Scientist: The target is the PRC-barrel domain-containing protein from Actinoplanes solisilvae.

Target sequence: MRLTEIDGRRVMAAGTAVTVGRVAGVVIDPRQGIVVALRVKGAPSGDTLRWADVSGIGADAVMVASPDAVGEAVDRTAEILGTKHEFVGKRLLTDTGSDLGLVIDVAFDEQDGAVTALHTEDGRIGDADLIGCGSYGVVVRRHA

Starting minibinder: SKEARRLLALLLGYWGEGMEEELAKLLRELAKELNISEIKTMAREMGNTDEQIEDFIKDLRKFAKEAGIPVNQ

In silico complex, binder last:
Amino acid sequence: MRLTEIDGRRVMAAGTAVTVGRVAGVVIDPRQGIVVALRVKGAPSGDTLRWADVSGIGADAVMVASPDAVGEAVDRTAEILGTKHEFVGKRLLTDTGSDLGLVIDVAFDEQDGAVTALHTEDGRIGDADLIGCGSYGVVVRRHA
Amino acid sequence: SKEARRLLALLLGYWGEGMEEELAKLLRELAKELNISEIKTMAREMGNTDEQIEDFIKDLRKFAKEAGIPVNQ
């Protein structure tokens, strides 16, 4: 799953066919290399859906158990949202200072949210561990 | 140097993640090798735009002043 594939998908409550809102962004914790939340627009209950509260991902929708799953950002998610946390548009650097290109997308596992690759204008980087996503760059350590 | 390049990459990637003690250690070591002009040149070599570099240097000067880290021009 990529950020550009999940962005704009409907968030729907199971069993009611009610659209709760739409995905407006993905919150990644760069220290753990995982998706921790989705940003949601158009939901009356809030603007944040914890990744753990996603019950499934269909072709056209992100599924939750109830509309109550969309709420406020708290704890680590709120901390990340207070930073320039977005990956797309930043330079991808190695921890040795090599420029790997401009980040255009991020791939992650649909099951556990683990970041699996960074997509740049020059290709896919899947052989690296995420180290940081700061205001001025995304940093990875390439595998040996 | 390769070490200066490594230090700058980590500064760019950790900036604003709430790692102030780590940032201070990295900057203190980087400032031993590079002045501001050299930091700008290296950031450009890493693909940063002029606008990104100017914003970074403003942040870096402010942080250095608050942390008591001397950085040469």
């Amino acid at each position: 799953m990529r950020l550009t594939e999940i962005d704009g998908r409907r968030v729907m409550a199971a069993g009611t066919a009610v659209t709760v809102g739409r995905v407006a962004g993905v919150v990644i914790d760069p220290r753990q290399g995982i998706v921790v939340a989705l940003r949601v627009k158009g939901a009356p209950s809030g603007d944040t859906l914890r990744w753990a509260d996603v019950s499934g991902i269909g072709a056209d929708a992100v599924m939750v158990a109830s509309p109550d799953a969309v709420g406020e950002a708290v704890d680590r998610t709120a901390e990340i949202l207070g930073t320039k946390h977005e990956f797309v548009g930043k330079r991808l650097l190695t921890d040795t200072g090599s420029d790997l290109g401009l980040v255009i997308d991020v791939a992650f596992d649909e099951q556990d949210g683990a970041v699996t690759a960074l997509h740049t204008e020059d290709g896919r980087i899947g052989d690296a561990d995420l180290i940081g996503c700061g205001s001025y760059g995304v940093v990875v350590r390439r595998h040996a | 140097s390769k070490e200066a390049r490594r230090l700058l990459a980590l500064l760019l990637g950790y900036w604003g993640e709430g790692m102030e003690e780590e940032l201070a250690k990295l900057l203190r070591e980087l400032a031993k090798e590079l002045n501001i002009s050299e930091i700008k040149t290296m950031a450009r070599e890493m693909g940063n735009t002029d606008e990104q570099i100017e914003d970074f240097i403003k942040d870096l000067r402010k942080f250095a002043k608050e942390a008591g880290i001397p950085v040469n021009q």

Colleague: Every structure and binding outcome here comes from computation rather than experiment.

Scientist: The first mutant is M46Q+G47N. The binder's Met46, in helix 3, packs against the target's Leu93 and Gly97, while Gly47 only grazes target Arg91 and Asp99. Would binding suffer?

Colleague: Yes, it is predicted to. Gln46 hydrogen-bonds to the Gly97 backbone and Asn47 to Arg91 and Asp99, but the packing at position 46 goes. Polar bonds may be poor compensation for greasy contact, though either edit could be responsible.

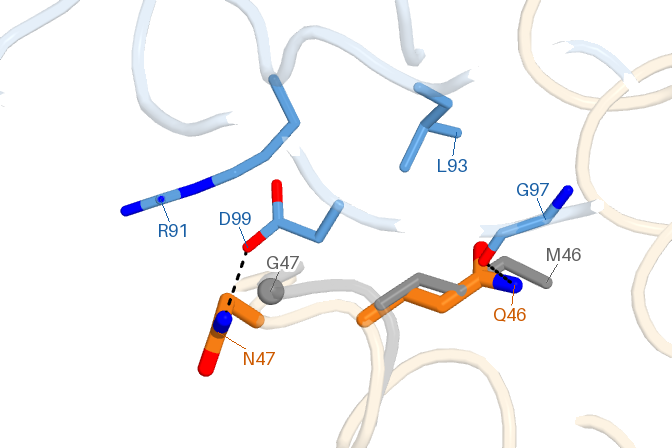
M46Q+G47N near target Arg91, Leu93, Gly97 and Asp99, with old side chains gray, new ones orange and target residues blue. The close-ups each come from a single predicted structure, whose polar contacts are dashed; the discussion ignores those that don't recur across predictions.

Scientist: Take E17R. The binder's loop residue Glu17 hydrogen-bonds to the backbone of target Cys133 and Gly134, and through its own backbone to Arg31. What is the expected outcome?

Colleague: Likely impaired binding. Arg17 bonds to the Ile131 backbone instead of Cys133 and Gly134, and puts a positive charge beside Arg31. The site probably suits an acid better.

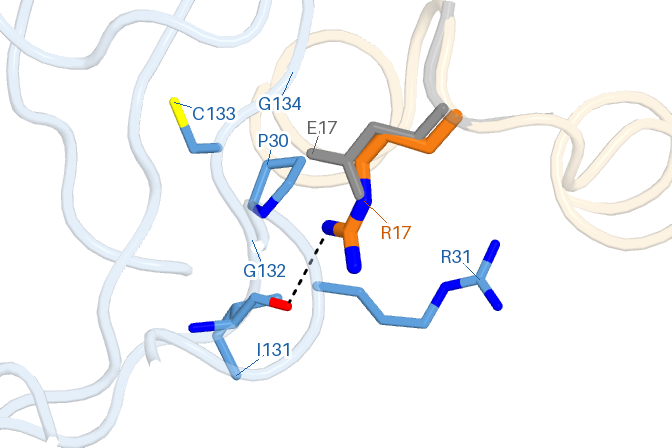
E17R with target Arg31 and Ile131 through Gly134.

Scientist: Binder Arg6, in helix 1, brushes the target's Asp95 and Thr96. What would you expect R6S to do?

Colleague: Probably strengthen binding. Ser6 hydrogen-bonds to the Asp95 backbone, so a short hydroxyl seems to fit this loop better than a long, flexible arginine. This becomes the incumbent, the design to beat.

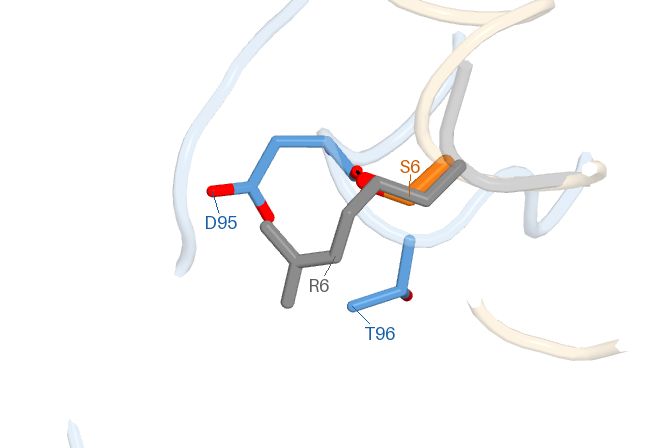
R6S beside target Asp95 and Thr96.

Scientist: Trp15, in the binder's loop, packs on target Ser135 and Tyr136 and bonds to Ser135 through its backbone. Does W15M hold on more tightly?

Colleague: Seemingly not; the predicted grip loosens. Met15 keeps the backbone pairing and the Tyr136 contact, but loses packing and a hydrogen bond with Ser135, perhaps because it lacks the broad ring.

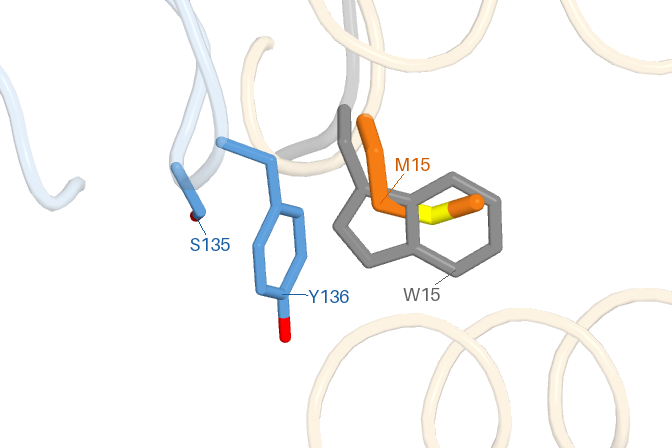
W15M at target Ser135 and Tyr136.

Scientist: If that same tryptophan took the edit W15Y, would binding suffer?

Colleague: Yes, according to the prediction. Tyr15 gives up the same Ser135 contacts as methionine, so an aromatic ring alone apparently isn't enough. Trp15 stays.

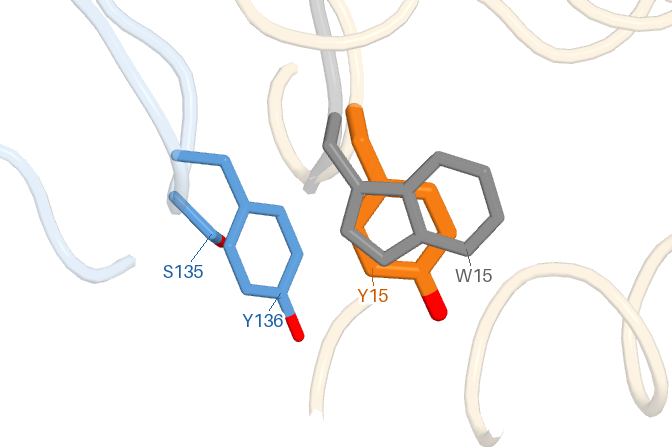
W15Y at target Ser135 and Tyr136.

Scientist: T41A+M46L alters helix 3. Thr41 has no lasting target contact, and Met46 currently rests on target Gly97. How should it compare with the incumbent?

Colleague: Binding is likely improved. Leu46 packs on both Leu93 and Gly97, and binder Ala9 also meets Leu93. Ala41 makes no steady contact, but alanine favors helices. Better hydrophobic packing or a steadier helix could explain it, and both edits carry forward.

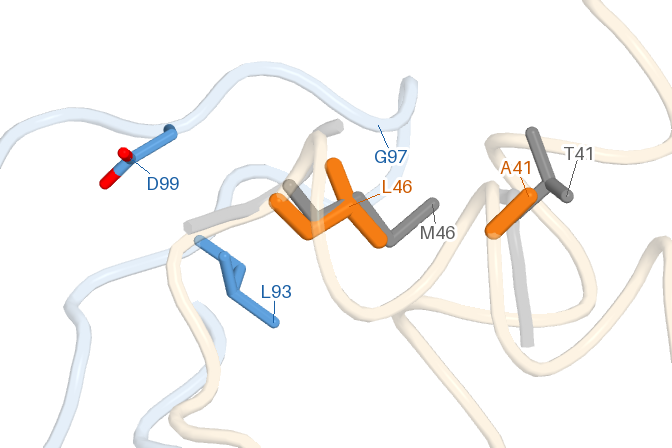
T41A+M46L, with target Leu93, Gly97 and Asp99.

Scientist: Binder Asp59, in helix 4, hydrogen-bonds to and packs against target Tyr136. What might D59Y do?

Colleague: Probably weaken binding. Tyr59 hardly reaches Tyr136, and the bond from position 59 disappears. A compact carboxylate seems a better partner for that tyrosine than another ring.

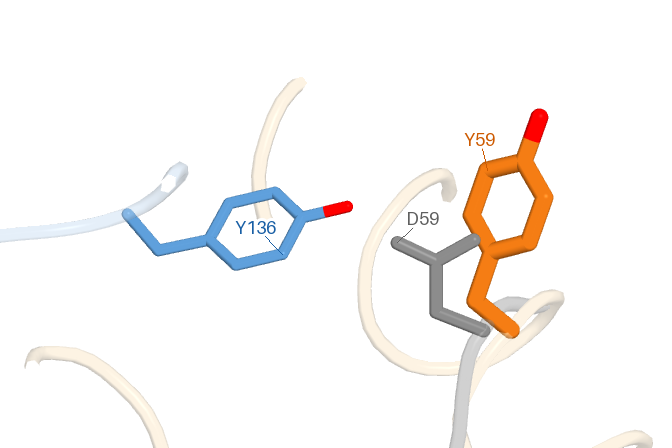
D59Y beside target Tyr136.

Scientist: Try E17R on this incumbent, where Glu17 lies along target Gly132 to Gly134 with its earlier hydrogen bonds. Is the hold tighter?

Colleague: No, it is modelled as far looser. Arg17 packs on Pro30, Arg31 and Gly134 without those bonds. Binder Leu12 also loses its Leu93 packing and its backbone pairing with Tyr136 and Gly137, suggesting that Glu17 helps position the whole segment.

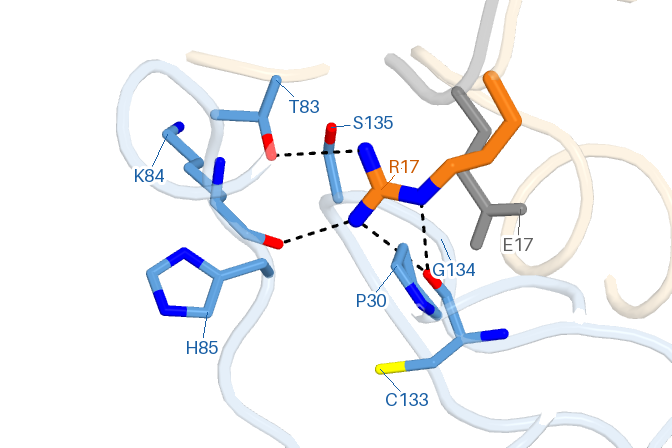
E17R among target Pro30, Thr83 to His85, and Cys133 to Ser135.

Scientist: Now W15M+M19R, both in the binder's loop. Trp15 still sits on target Ser135 and Tyr136, and Met19 skims Arg31. Would binding suffer?

Colleague: No, it is predicted to improve, making this the incumbent. Arg19 packs on Arg31 despite their like charges and bonds to the Ile131 backbone. Met15 keeps both Ser135 hydrogen bonds this time. Since W15M alone fared worse earlier, Arg19 plausibly helps, but it is never tried alone.

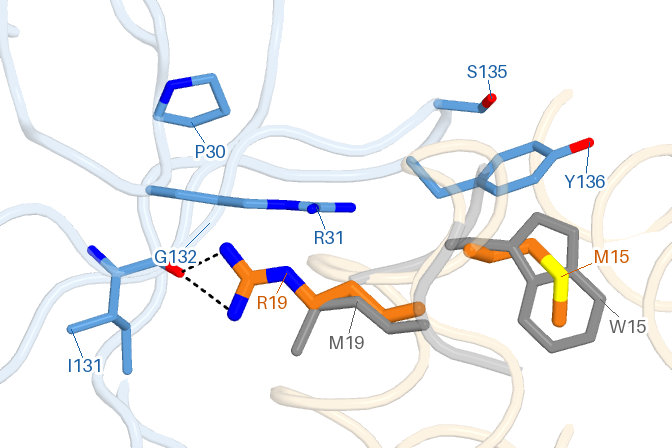
W15M+M19R with target Pro30, Arg31, Ile131, Gly132, Ser135 and Tyr136.

Scientist: Binder Glu17 now forms a salt bridge with target Arg31, packs on Pro30 and Cys133, and bonds to the Cys133 backbone. What outcome is expected for E17S?

Colleague: Likely a severe impairment. Ser17 bonds only to the Ile131 backbone, and helix 1 loses packing on Leu93, Thr96 and Gly97. Serine presumably lacks the charge and reach to anchor the loop.

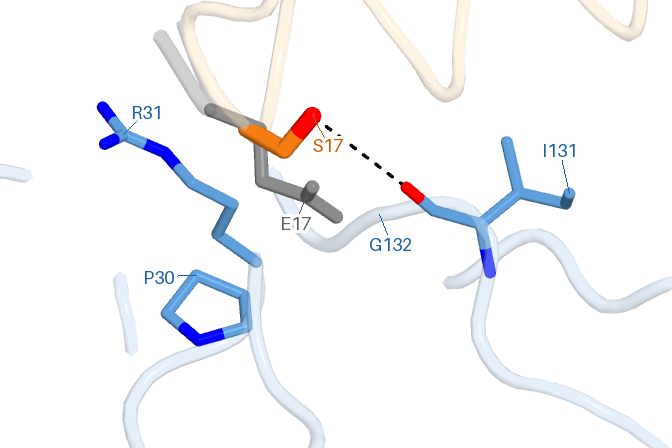
E17S near target Pro30, Arg31, Ile131 and Gly132, with the old binder laid onto the new pose.

Scientist: E17V+D59F replaces both binder acids, the partners of target Arg31 and Tyr136. What would that do?

Colleague: Probably weaken binding greatly. Val17 touches only Pro30, and Phe59 finds no steady contact. Neither side chain can hydrogen-bond, which fits the earlier losses at both positions, though their shares can't be separated.

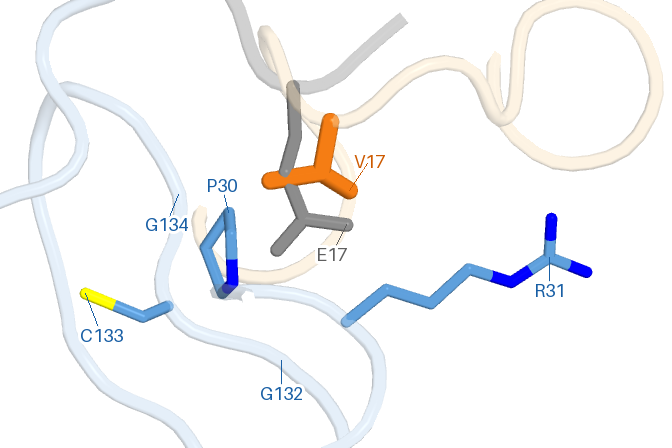
E17V with target Pro30, Arg31 and Gly132 through Gly134.

Scientist: In L12F+E17Q, the bridging glutamate changes along with helix 1's Leu12, which packs on target Leu93 and Tyr136 and pairs with the Tyr136 and Gly137 backbone. Does it hold more tightly?

Colleague: Seemingly not; the computed grip is much weaker. Phe12 keeps the packing but loses the backbone pairing. Gln17 keeps its bonds to Arg31 and Cys133, but cannot form the salt bridge. Extra bulk, missing charge or both may be responsible.

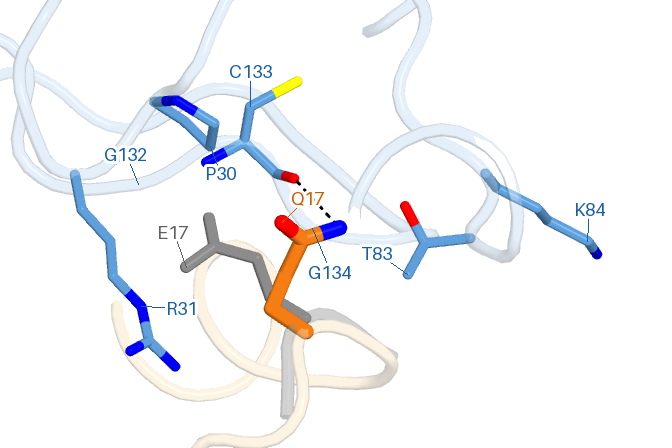
E17Q among target Pro30, Arg31, Thr83, Lys84 and Gly132 through Gly134.

Scientist: Binder Gln52, in helix 4, has only glancing contact with target Tyr136. Would Q52N hurt binding?

Colleague: No, predicted binding holds about steady. Asn52 is just as peripheral, so shortening the amide seems to matter little. The incumbent stays.

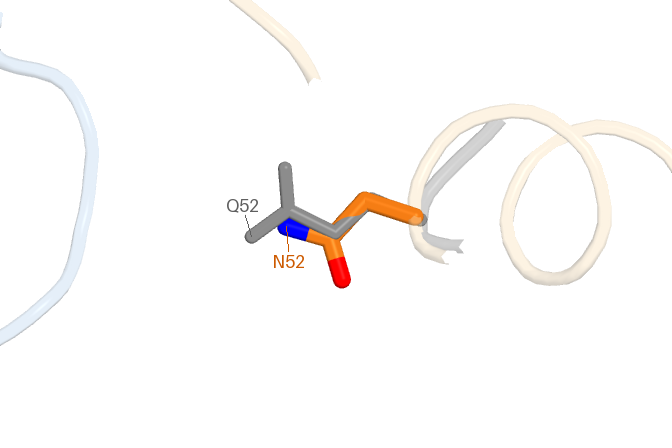
Q52N, with no target residue close enough to be drawn.

Scientist: Binder Tyr14, at the end of helix 1, packs on target Gly132. How is Y14F expected to compare?

Colleague: Likely comparable, so it isn't adopted. Phe14 lies on Gly132 too, suggesting that the ring supplies the contact and the hydroxyl is dispensable.

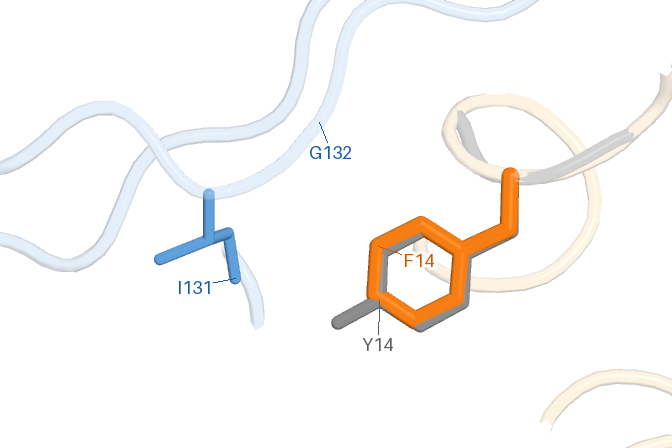
Y14F beside target Ile131 and Gly132.

Scientist: The binder's loop residue Asn48 now scarcely reaches target Tyr136. What would you expect from N48Q?

Colleague: Probably stronger binding. Gln48 hydrogen-bonds to the Tyr136 backbone, restoring a bond lost with W15M+M19R. The extra methylene plausibly supplies the reach, and this is the new incumbent.

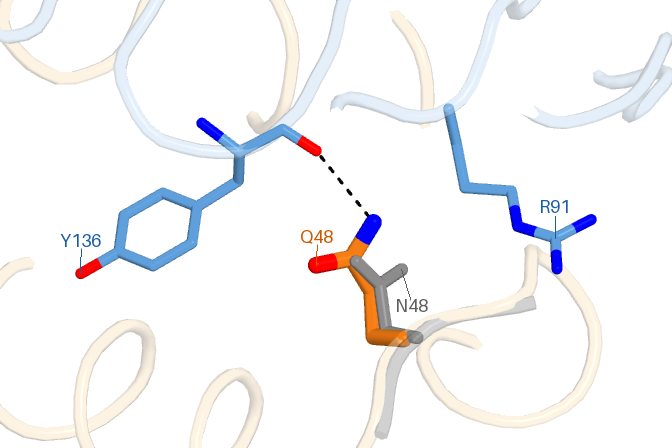
N48Q near target Arg91 and Tyr136.

Scientist: L12V+E17K changes the leucine against target Leu93 and Tyr136 and the glutamate paired with Arg31. Does it grip more tightly?

Colleague: No, it is predicted to be far worse, with no reliable bound arrangement, so contacts can't explain it. Valine is shorter and less suited to helices, and lysine might repel Arg31, but that is conjecture.

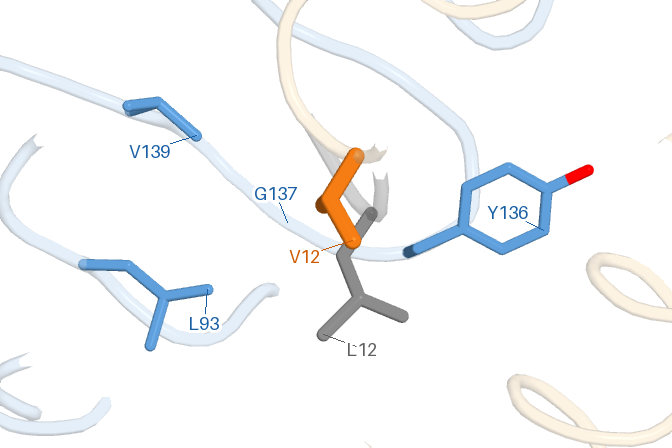
L12V with target Leu93, Tyr136, Gly137 and Val139.

Scientist: Consider L10F+R19K. Binder Leu10, in helix 1, packs on target Asp95, while Arg19 packs on Arg31 and bonds to the Ile131 backbone. Would binding suffer?

Colleague: Yes, in the prediction. Phe10 adds packing on Ile131 and Val139, and Lys19 keeps arginine's contacts. However, Glu17 loses its salt bridge and binder Tyr14 shifts from Gly132 to Ile131. Either edit might be disturbing the loop.

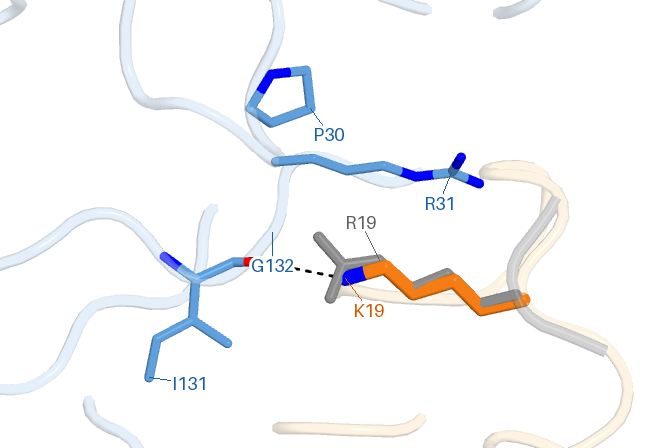
R19K with target Pro30, Arg31, Ile131 and Gly132.

Scientist: Which design comes out best?

Colleague: The one carrying R6S+W15M+M19R+T41A+M46L+N48Q. It is predicted to bind far better than the start, with a confidently modelled interface.

Its sequence is: SKEARSLLALLLGYMGEGREEELAKLLRELAKELNISEIKAMARELGQTDEQIEDFIKDLRKFAKEAGIPVNQ

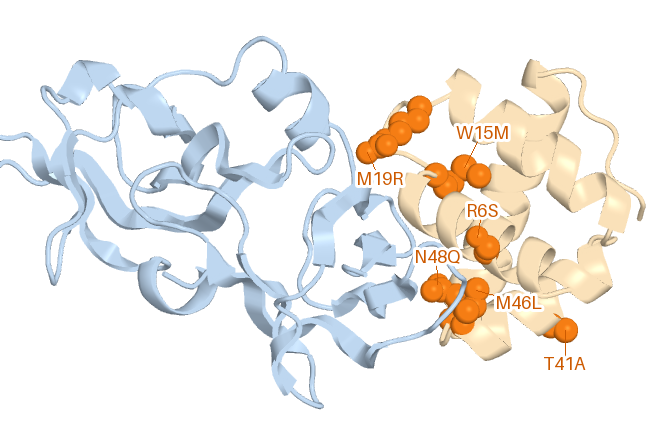
The final complex, with the target pale blue, the binder pale orange and side chains that differ from the start as orange spheres.

Scientist: So what does this target want from a binder?

Colleague: The predictions favor backbone pairing from binder positions 12, 13 and 15 along target Cys133 to Gly137, with glutamate at 17 beside Arg31. Target Tyr136 is surrounded by binder Leu12, Met15, Asp55, Phe56 and Asp59, with Gln48 reaching its backbone. Ala9 and Leu12 cover target Leu93.

They also favor a small hydroxyl at binder position 6, a ring at 14, and arginine at 19 when paired with Met15. Leucine at 46 arrives with Ala41, though its own contacts fade in the final model.

Avoid replacing Glu17, putting aromatics at 59 or swapping Trp15 on its own. Resizing Leu12 or making position 46 polar also looks risky, though those edits only appear in pairs. Added contacts don't seem to repay the loss of these anchors.